Scientist: How does our starting antibody Fv sit on its target, a bacterial DUF433 domain-containing protein?

The target is: MLFTRQCAVRESEVESMAQRTVLRLGQHVVSDPEICGGSPTVAGTRVPVRVISGWWKAGMTLDEIMDGYPHLKPEQVTAALTYYFENREEIEREIEANSEAQWRRLTPVVEVVA

The starting design is: VH: QVQLQESGPGLVKPSETLSLTCTVSGGPINLYYLEWGWIRQPPGKGLEWIGSIYSSGLTDYNPSLKSRVTISVDTSKNQFSLKMNSMTAADTAVYYCARIFWAGIDEYTVYYRHIFYYWGQGTLVTVSS VL: QSALTQPPSVSGAPGQRVAISCTGSSANIGAGNYVHWYQQLPRTAPKLLIYGSTFRRSGVPDRFSGSQSGTSASLVITGLQPEDEADYFCQSYDSSSGRVVFGTGTKVTVL

A model of the two together, with the target as the first chain:
């Protein structure tokens, strides 16, 4: 059984991350070498752009993606999708490279911690 | 928008095998974090989960039904299917297919699971004794 | 056995508040598993209203709200309207038996 883990970065202000090289890639999108191996993520979270992009590719509407991320604001989700559309080849390579590994981590029955 | 439609026979004889198919439109069946399920509802009664399948083909079945249930995916037809052996009158129900939603996904974790987000219209299967 | 218990029916006049309880056990709701809620109109498929115990599906009016405490959950409908007349089911996951479990269902009648 895996325990749910929240990234402390989600609860920290961006300036508190000055001790490591966190790259701002756009509004609400960052690359933090400590998170997802530096893959683009929603700032302050561990949510990769490639995951949000995957839901879009699976046919989900913005409202449905927002239902998938009840703690994110619309501007965070749309910023991730904007980054995807502007950097399509990069994110598509990440989706392909990470699909099986991500799938394996998330597929087994995992106890949801409240 | 993703839509689901059940198809299959409405009448099954006792001891025979039920075979139902769910056709998915408006989105691919075999991409990313997709999970699909079957649920049934006897007339005038509550809902019972039958089982689920991930786009990879991995399955998870209701333990009370596991010995006689098989769920499979046909990616070329954008369909997933239910096969249930040894049908009895107690299996008479409306059968629903559904897309199961994962919410709150990050690099390592899914916070909310088993959310039946999209449902088919349902198909009544009667087991005639 | 693994079903979540709900009252068979509740009723209210238009504009009033109704609450639907969903009682589980230490193996499901009490194990920290979230509760989802579905509305089922006559002769139709269930439709998701609330997930994760408290979040509304996009498009669901804010007069629907959910909560969870201990081994139980609750769906509250304020400002009751005629179109809210339906069956309502809660749903969770039972960790001990490894299965999805639904509630027994509640018929809401609008007087």
């Amino acid at each position: 059984m895996l325990f749910t883990r929240q990234c402390a970065v989600r609860e920290s202000e961006v300036e508190s991350m000055a001790q490591r090289t966190v790259l701002r890639l756009g509004q609400h999108v960052v690359s933090d070498p400590e998170i997802c191996g530096g893959s683009p993520t929603v700032a302050g979270t561990r949510v990769p752009v490639r995951v949000i992009s995957g839901w879009w590719k699976a046919g989900m509407t913005l409202d449905e993606i927002m239902d998938g991320y009840p703690h994110l604001k619309p501007e965070q989700v749309t910023a991730a999708l904007t980054y995807y559309f502007e950097n399509r080849e990069e994110i598509e390579r990440e989706i392909e490279a990470n699909s099986e590994a991500q799938w394996r981590r998330l597929t087994p029955v995992v106890e949801v911690v409240a | 928008q993703v839509q689901l439609q059940e198809s299959g026979p409405g009448l099954v004889k006792p001891s025979e095998t039920l075979s139902l198919t769910c056709t998915v439109s408006g989105g691919p069946i075999n991409l990313y974090y997709l999970e699909w399920g079957w649920i049934r509802q006897p007339p005038g009664k509550g809902l019972e989960w039958i089982g689920s399948i991930y786009s990879s083909g991995l399955t998870d079945y209701n333990p009370s039904l596991k010995s006689r249930v098989t769920i499979s995916v046909d990616t070329s037809k954008n369909q997933f299917s239910l096969k249930m052996n040894s049908m009895t009158a107690a299996d008479t129900a409306v059968y629903y297919c559904a897309r199961i939603f994962w919410a709150g996904i990050d690099e390592y974790t899914v916070y909310y699971r088993h959310i039946f987000y999209y449902w088919g219209q349902g198909t009544l299967v009667t087991v005639s004794s | 056995q693994s079903a979540l218990t709900q009252p068979p029916s509740v009723s209210g006049a238009p504009g009033q508040r109704v609450a639907i309880s969903c009682t589980g056990s230490s193996a499901n709701i009490g194990a920290g598993n979230y509760v989802h809620w579905y509305q089922q109109l006559p002769r139709t498929a269930p439709k998701l209203l609330i997930y994760g115990s408290t979040f509304r599906r996009s498009g669901v009016p804010d007069r629907f709200s959910g909560s969870q405490s201990g081994t139980s959950a609750s769906l509250v409908i304020t400002g009751l309207q005629p179109e809210d007349e339906a069956d309502y089911f809660c749903q969770s996951y039972d960790s001990s038996s490894g299965r999805v479990v639904f509630g027994t269902g509640t018929k809401v009648t609008v007087l």

Colleague: Every structure and effect on binding we discuss is computed, not measured. Binder residues carry H: or L: for the heavy or light chain, target residues have no prefix, and numbering is sequential along each chain.

CDR-H3 makes most of the contacts. H:Ile105 lies against Val51 and Trp55, H:Glu107 forms a salt bridge with Arg46, and H:Tyr117 and H:Tyr118 hydrogen-bond to Asp67 and Glu64. CDR-H1 reaches Trp55, CDR-H2 meets Trp103, and the light chain covers Asp67, Pro70 and His71.

Scientist: What about H:R113Y/L:N33I? H:Arg113 hydrogen-bonds to the Leu106 backbone, while L:Asn33 has no lasting contact.

Colleague: That pair is predicted to be harmful. The tyrosine only grazes Leu2, the isoleucine finds no partner, and the binder shifts. Losing the backbone bond may loosen CDR-H3, although either mutation could be responsible.

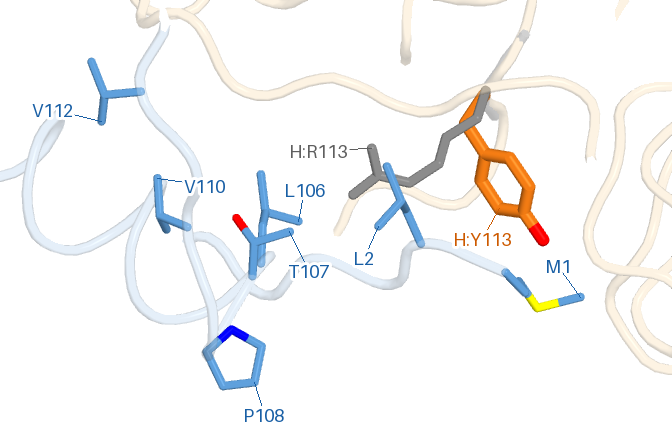
H:R113Y is shown with Leu2 and Leu106, with the old side chain gray, the new one orange and target residues blue. Only one of the repeated predictions is pictured each time, with dashes for its possible hydrogen bonds; the text goes by what most predictions agree on, which may be fewer bonds.

Scientist: And H:Y108F/L:F55I? H:Tyr108 rests against Arg5 and Arg105, and L:Phe55 against Pro70 and His71.

Colleague: These are also predicted to be harmful. H:Phe108 contacts Arg46 instead, and L:Ile55 keeps only Pro70. Isoleucine probably covers that patch less well than a flat ring, but its effect isn't isolated.

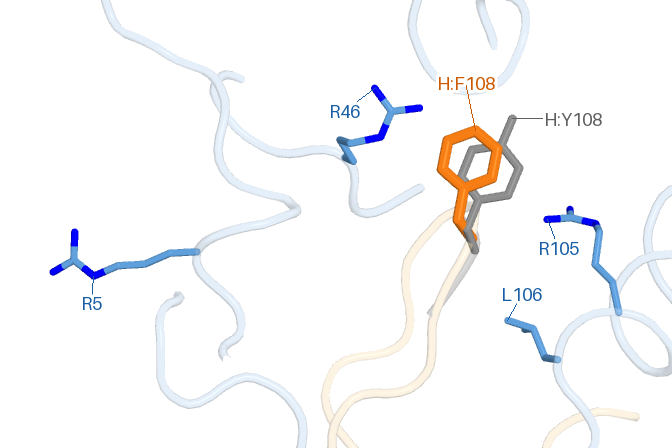
H:Y108F is shown with Arg5, Arg46 and Arg105.

Scientist: How does H:S56N/H:Y108D fare? H:Ser56 in CDR-H2 touches Trp103, and H:Tyr108 has those same arginine neighbors.

Colleague: It is predicted to be helpful and becomes the current lead. H:Asn56 still touches Trp103, while H:Asp108 forms a salt bridge with Arg46. A carboxylate plausibly suits this arginine-rich patch, though the two mutations share the credit.

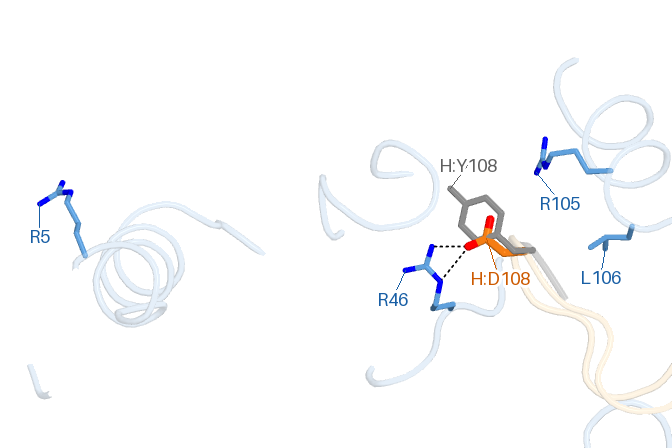
H:Y108D appears with Arg5, Arg46 and Arg105.

Scientist: In that lead, H:Trp102 of CDR-H3 spans Trp103, Leu106 and Thr107. What does H:W102I do?

Colleague: On its own, it is predicted to be harmful. Isoleucine reaches only Leu106, and H:Tyr33 loses a hydrogen bond to Gln102. The broad indole seems to bridge the end of this helix in a way a smaller hydrophobic group cannot.

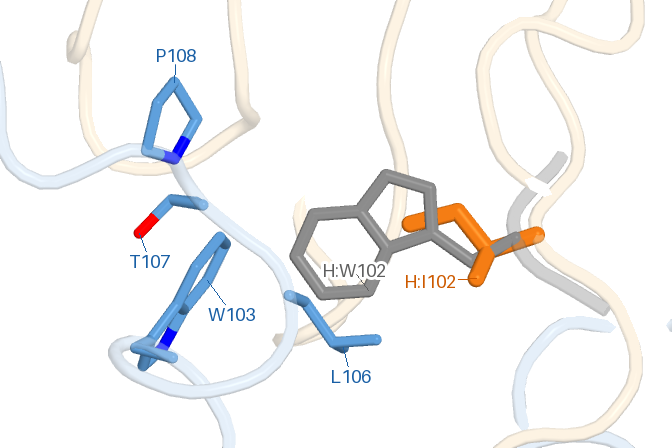
H:W102I is drawn with Trp103, Leu106 and Thr107.

Scientist: What of H:Y54F/H:D60Y in CDR-H2? H:Tyr54 lies on Trp103 and Thr107, and H:Asp60 has no stable contact.

Colleague: The prediction is that they are harmful. H:Phe54 keeps both neighbors and adds Pro108, while H:Tyr60 stays out of the interface. The contacts don't explain this result.

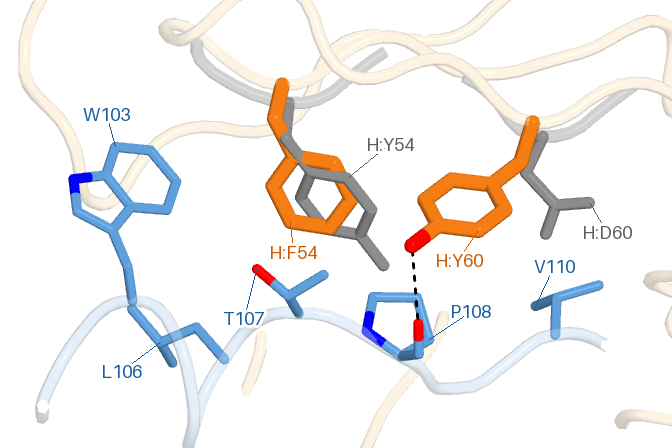
H:Y54F/H:D60Y is shown with Trp103, Thr107 and Pro108.

Scientist: Consider H:G104F/L:F55Y. H:Gly104 in CDR-H3 makes a backbone-to-backbone hydrogen bond with Gly68, and L:Phe55 covers Pro70 and His71.

Colleague: Together they are predicted to be harmful. H:Phe104 keeps the bond and reaches Trp55, Tyr69 and Leu106, but L:Tyr55 loses His71, and H:Tyr33 leaves Val51 and Gln102. Those losses may outweigh the new packing.

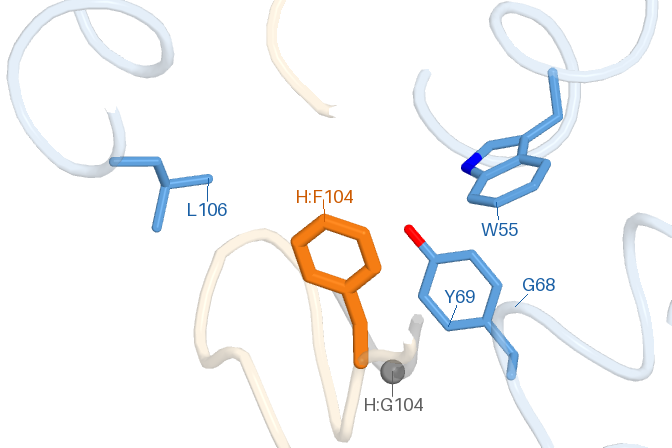
H:G104F appears with Trp55, Gly68, Tyr69 and Leu106.

Scientist: And H:Y33L/H:D106P? H:Tyr33 in CDR-H1 contacts Val51, Trp55, Gln102 and Trp103. H:Asp106 touches Arg46 and Val47, and its backbone bonds to Gln102.

Colleague: That combination is predicted to be very harmful. The binder shifts, leaving H:Leu33 on Leu106 and H:Pro106 on His71. Leucine lacks tyrosine's ring and hydroxyl, and proline restricts the backbone, so either could disturb the fit around Gln102.

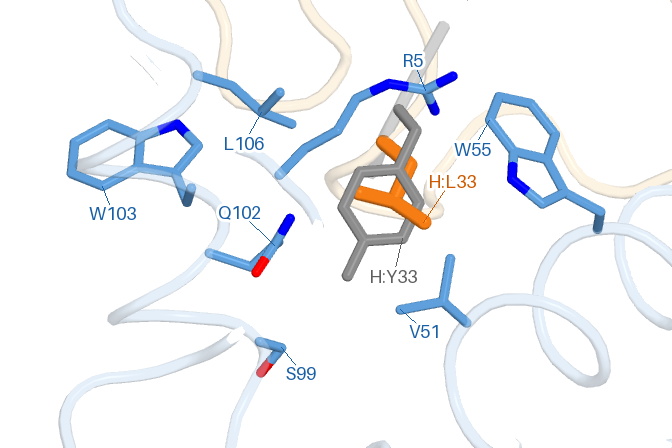
H:Y33L is drawn with Val51, Trp55, Gln102 and Leu106.

Scientist: What happens with H:Y32R/H:Y112V? H:Tyr32 in CDR-H1 lies along Ser99, Glu100 and Trp103, and H:Tyr112 hydrogen-bonds to His71.

Colleague: A strongly harmful effect is predicted. H:Arg32 gains a salt bridge with Glu96 and a hydrogen bond to Ser99, but H:Val112 loses touch with the target and the binder moves. The new polar contacts apparently cannot replace what the tyrosines provide.

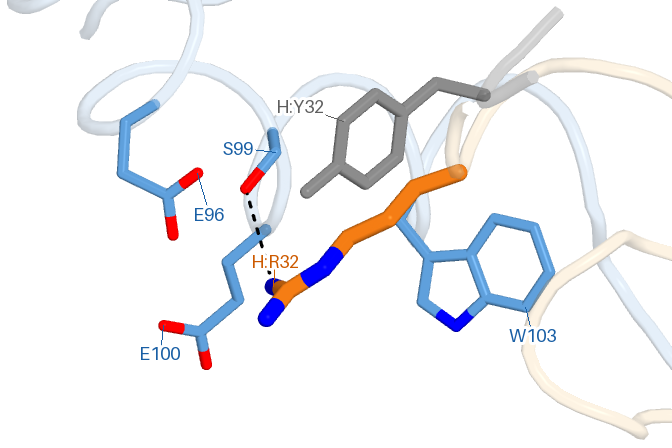
H:Y32R is shown with Glu96, Ser99 and Trp103.

Scientist: How about H:Y32W/H:D108S? That replaces the same tyrosine on Ser99, Glu100 and Trp103, plus the aspartate paired with Arg46.

Colleague: It is predicted to be harmful. H:Trp32 meets Ser99, Gln102 and Trp103, while H:Ser108 merely brushes Arg105 and Leu106. The missing charge is a plausible cause, though the bulkier ring may contribute.

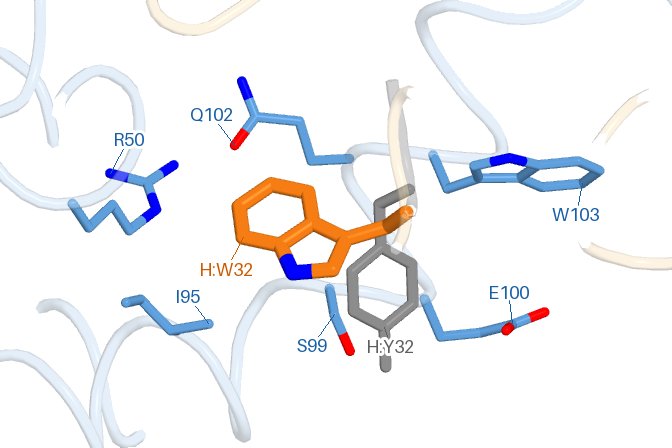
H:Y32W appears with Ser99, Gln102 and Trp103.

Scientist: And H:W102Y/H:E107D? H:Trp102 covers Trp103, Leu106 and Thr107. H:Glu107 touches Cys36 and makes backbone hydrogen bonds with Arg46, Gln102 and Arg105.

Colleague: Both changes are conservative, yet the pair is predicted to be harmful. H:Asp107 forms a salt bridge with Arg46 and bonds to the Cys36 backbone, but loses Gln102. H:Tyr102 retains only Leu106, as isoleucine does, which again suggests that the indole's breadth matters.

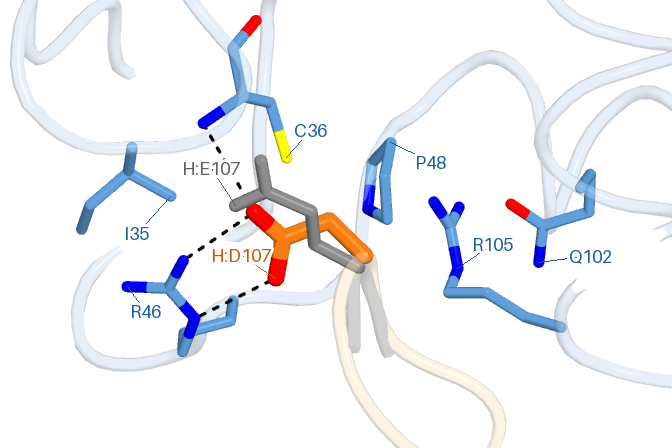
H:E107D is drawn with Cys36, Arg46, Gln102 and Arg105.

Scientist: H:Asn56 touches Trp103, and H:Val110 in CDR-H3 touches Leu106. What comes of H:N56L/H:V110F?

Colleague: This mutant's changes are predicted to be very harmful. Both new residues keep those partners, but H:Tyr54 and H:Trp102 lose Trp103. The larger hydrophobic groups may displace their neighbors from it.

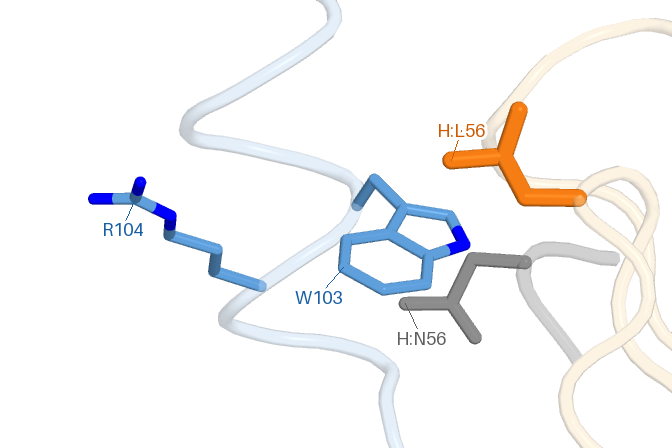
H:N56L is shown with Trp103 and Arg104.

Scientist: Take H:Y32D/H:W102E. Both original rings touch Trp103, with H:Tyr32 also on Ser99 and Glu100, and H:Trp102 on Leu106 and Thr107.

Colleague: Severely harmful is the prediction here. H:Asp32 keeps only Ser99, H:Glu102 hardly reaches Trp55, and the binder slides. Carboxylates are probably poor partners for the nonpolar surface of Trp103 and Leu106.

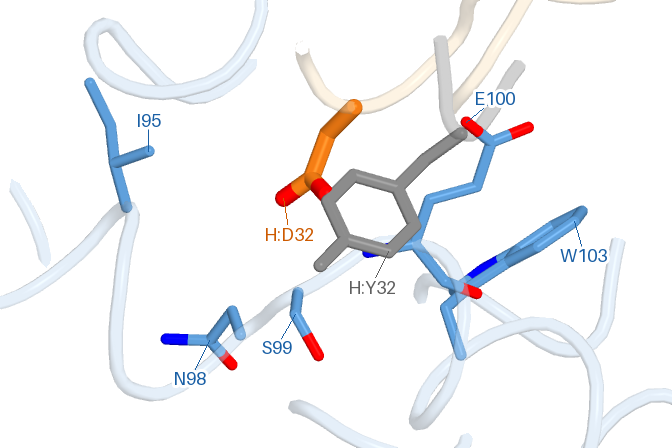
H:Y32D appears with Ser99, Glu100 and Trp103.

Scientist: What about H:G104F alone, replacing the glycine bonded to Gly68?

Colleague: In the current lead, it is predicted to be harmful. The bond survives and the ring again meets Trp55, Tyr69 and Leu106, but the binder shifts and CDR-H1 loses its contacts with Glu100 and Val51. Making room for the ring seems to cost this design more than it gains.

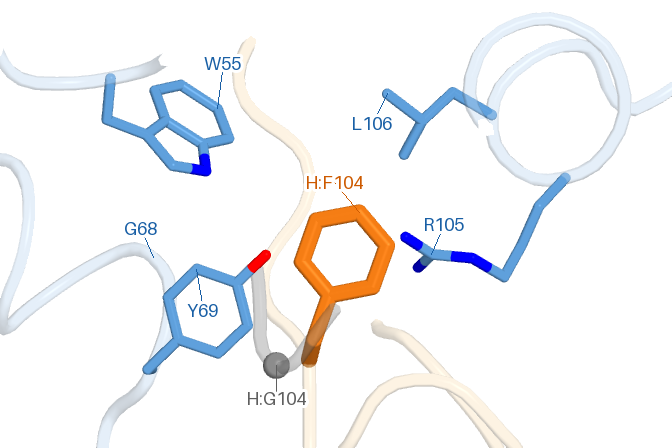
H:G104F is drawn with Trp55, Gly68, Tyr69 and Leu106.

Scientist: And H:F101M/H:Y111R, both in CDR-H3? H:Phe101 rests on Met60, while H:Tyr111 has no persistent contact.

Colleague: These are predicted to be helpful, so both join the current lead. H:Met101 lies against Asp67, and H:Arg111 hydrogen-bonds to His71. Flexible methionine may let the loop settle while arginine's reach adds a polar contact, but their contributions can't be separated.

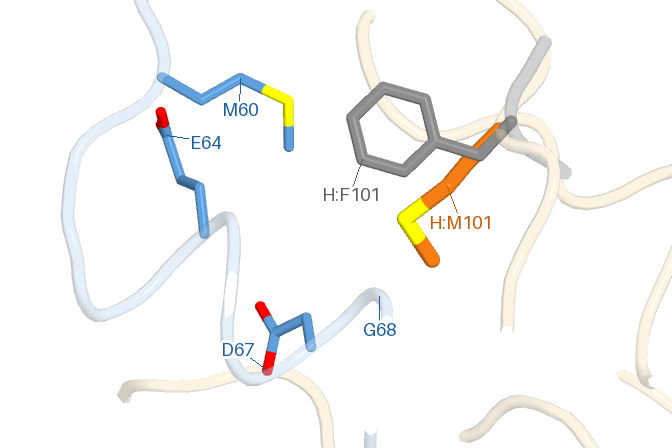
H:F101M is shown with Met60, Glu64 and Asp67.

Scientist: H:Gly104 still has just its backbone bond to Gly68. What does H:G104F do in this lead?

Colleague: Here it is predicted to be helpful, and it is carried forward. H:Phe104 keeps the bond and contacts Trp55, Tyr69 and Leu106, as before. The binder shifts, and H:Tyr32 trades Ser99 and Glu100 for Leu106 and a hydrogen bond to Gln102. Since the ring's own partners are the same, H:F101M/H:Y111R probably lets the surrounding loops accommodate it better.

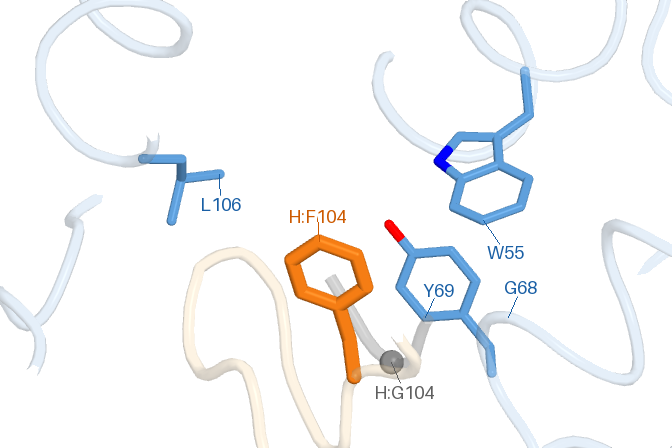
H:G104F is pictured with Trp55, Gly68, Tyr69 and Leu106.

Scientist: What about H:D106P/H:R113E? H:Asp106 now touches Arg46, and H:Arg113 has no regular partner on the target.

Colleague: They are predicted to be very harmful. The binder adopts a different pose, with H:Pro106 on His71 and H:Glu113 unengaged. Both mutants containing this proline move it away from Arg46, which suggests a distorted loop, though neither tests it alone.

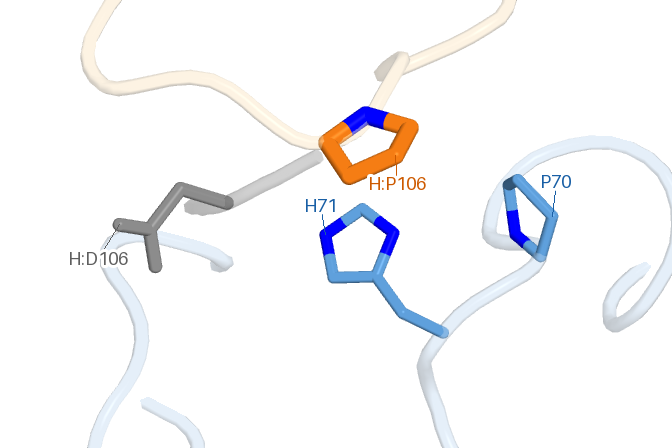
H:D106P is shown with Pro70 and His71, with the old binder superimposed on the new pose.

Scientist: Which design is best overall?

Colleague: The one carrying H:S56N/H:F101M/H:G104F/H:Y108D/H:Y111R. It is predicted to be far better than the start, and its interface is modelled with confidence.

Its sequence is: VH: QVQLQESGPGLVKPSETLSLTCTVSGGPINLYYLEWGWIRQPPGKGLEWIGSIYSNGLTDYNPSLKSRVTISVDTSKNQFSLKMNSMTAADTAVYYCARIMWAFIDEDTVRYRHIFYYWGQGTLVTVSS VL: QSALTQPPSVSGAPGQRVAISCTGSSANIGAGNYVHWYQQLPRTAPKLLIYGSTFRRSGVPDRFSGSQSGTSASLVITGLQPEDEADYFCQSYDSSSGRVVFGTGTKVTVL

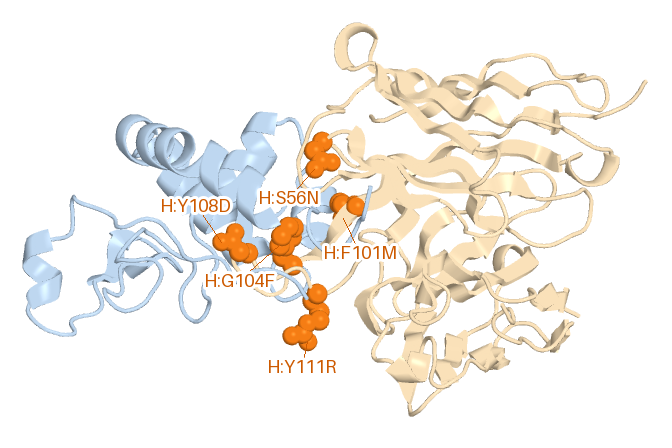
The whole final complex has the target in pale blue, the binder in pale orange and the side chains that differ from the start as orange spheres.

Scientist: So what does this target want from a binder?

Colleague: The predictions favor aromatic side chains against Trp55, Trp103 and Leu106, particularly H:Tyr32, H:Tyr33 and H:Trp102. They favor an acid at H:108, facing the arginine patch, where it pairs first with Arg46 and in the final design with Arg105. Phenylalanine at H:104 adds packing while preserving the bond to Gly68, but is favored only with H:Met101 and H:Arg111 in place.

Along the helix bearing Glu64 and Asp67, the modelled interface uses polar partners: H:Arg99, H:Tyr117, H:Tyr118, L:Tyr51 and L:Ser58, none of which is varied here. Next to them, L:Phe55 covers both Pro70 and His71.

The predictions disfavor shrinking H:Trp102. With less certainty, because the mutations come in pairs, they also argue against charged residues at H:32, proline at H:106, and larger hydrophobic groups at H:56 and H:110 together.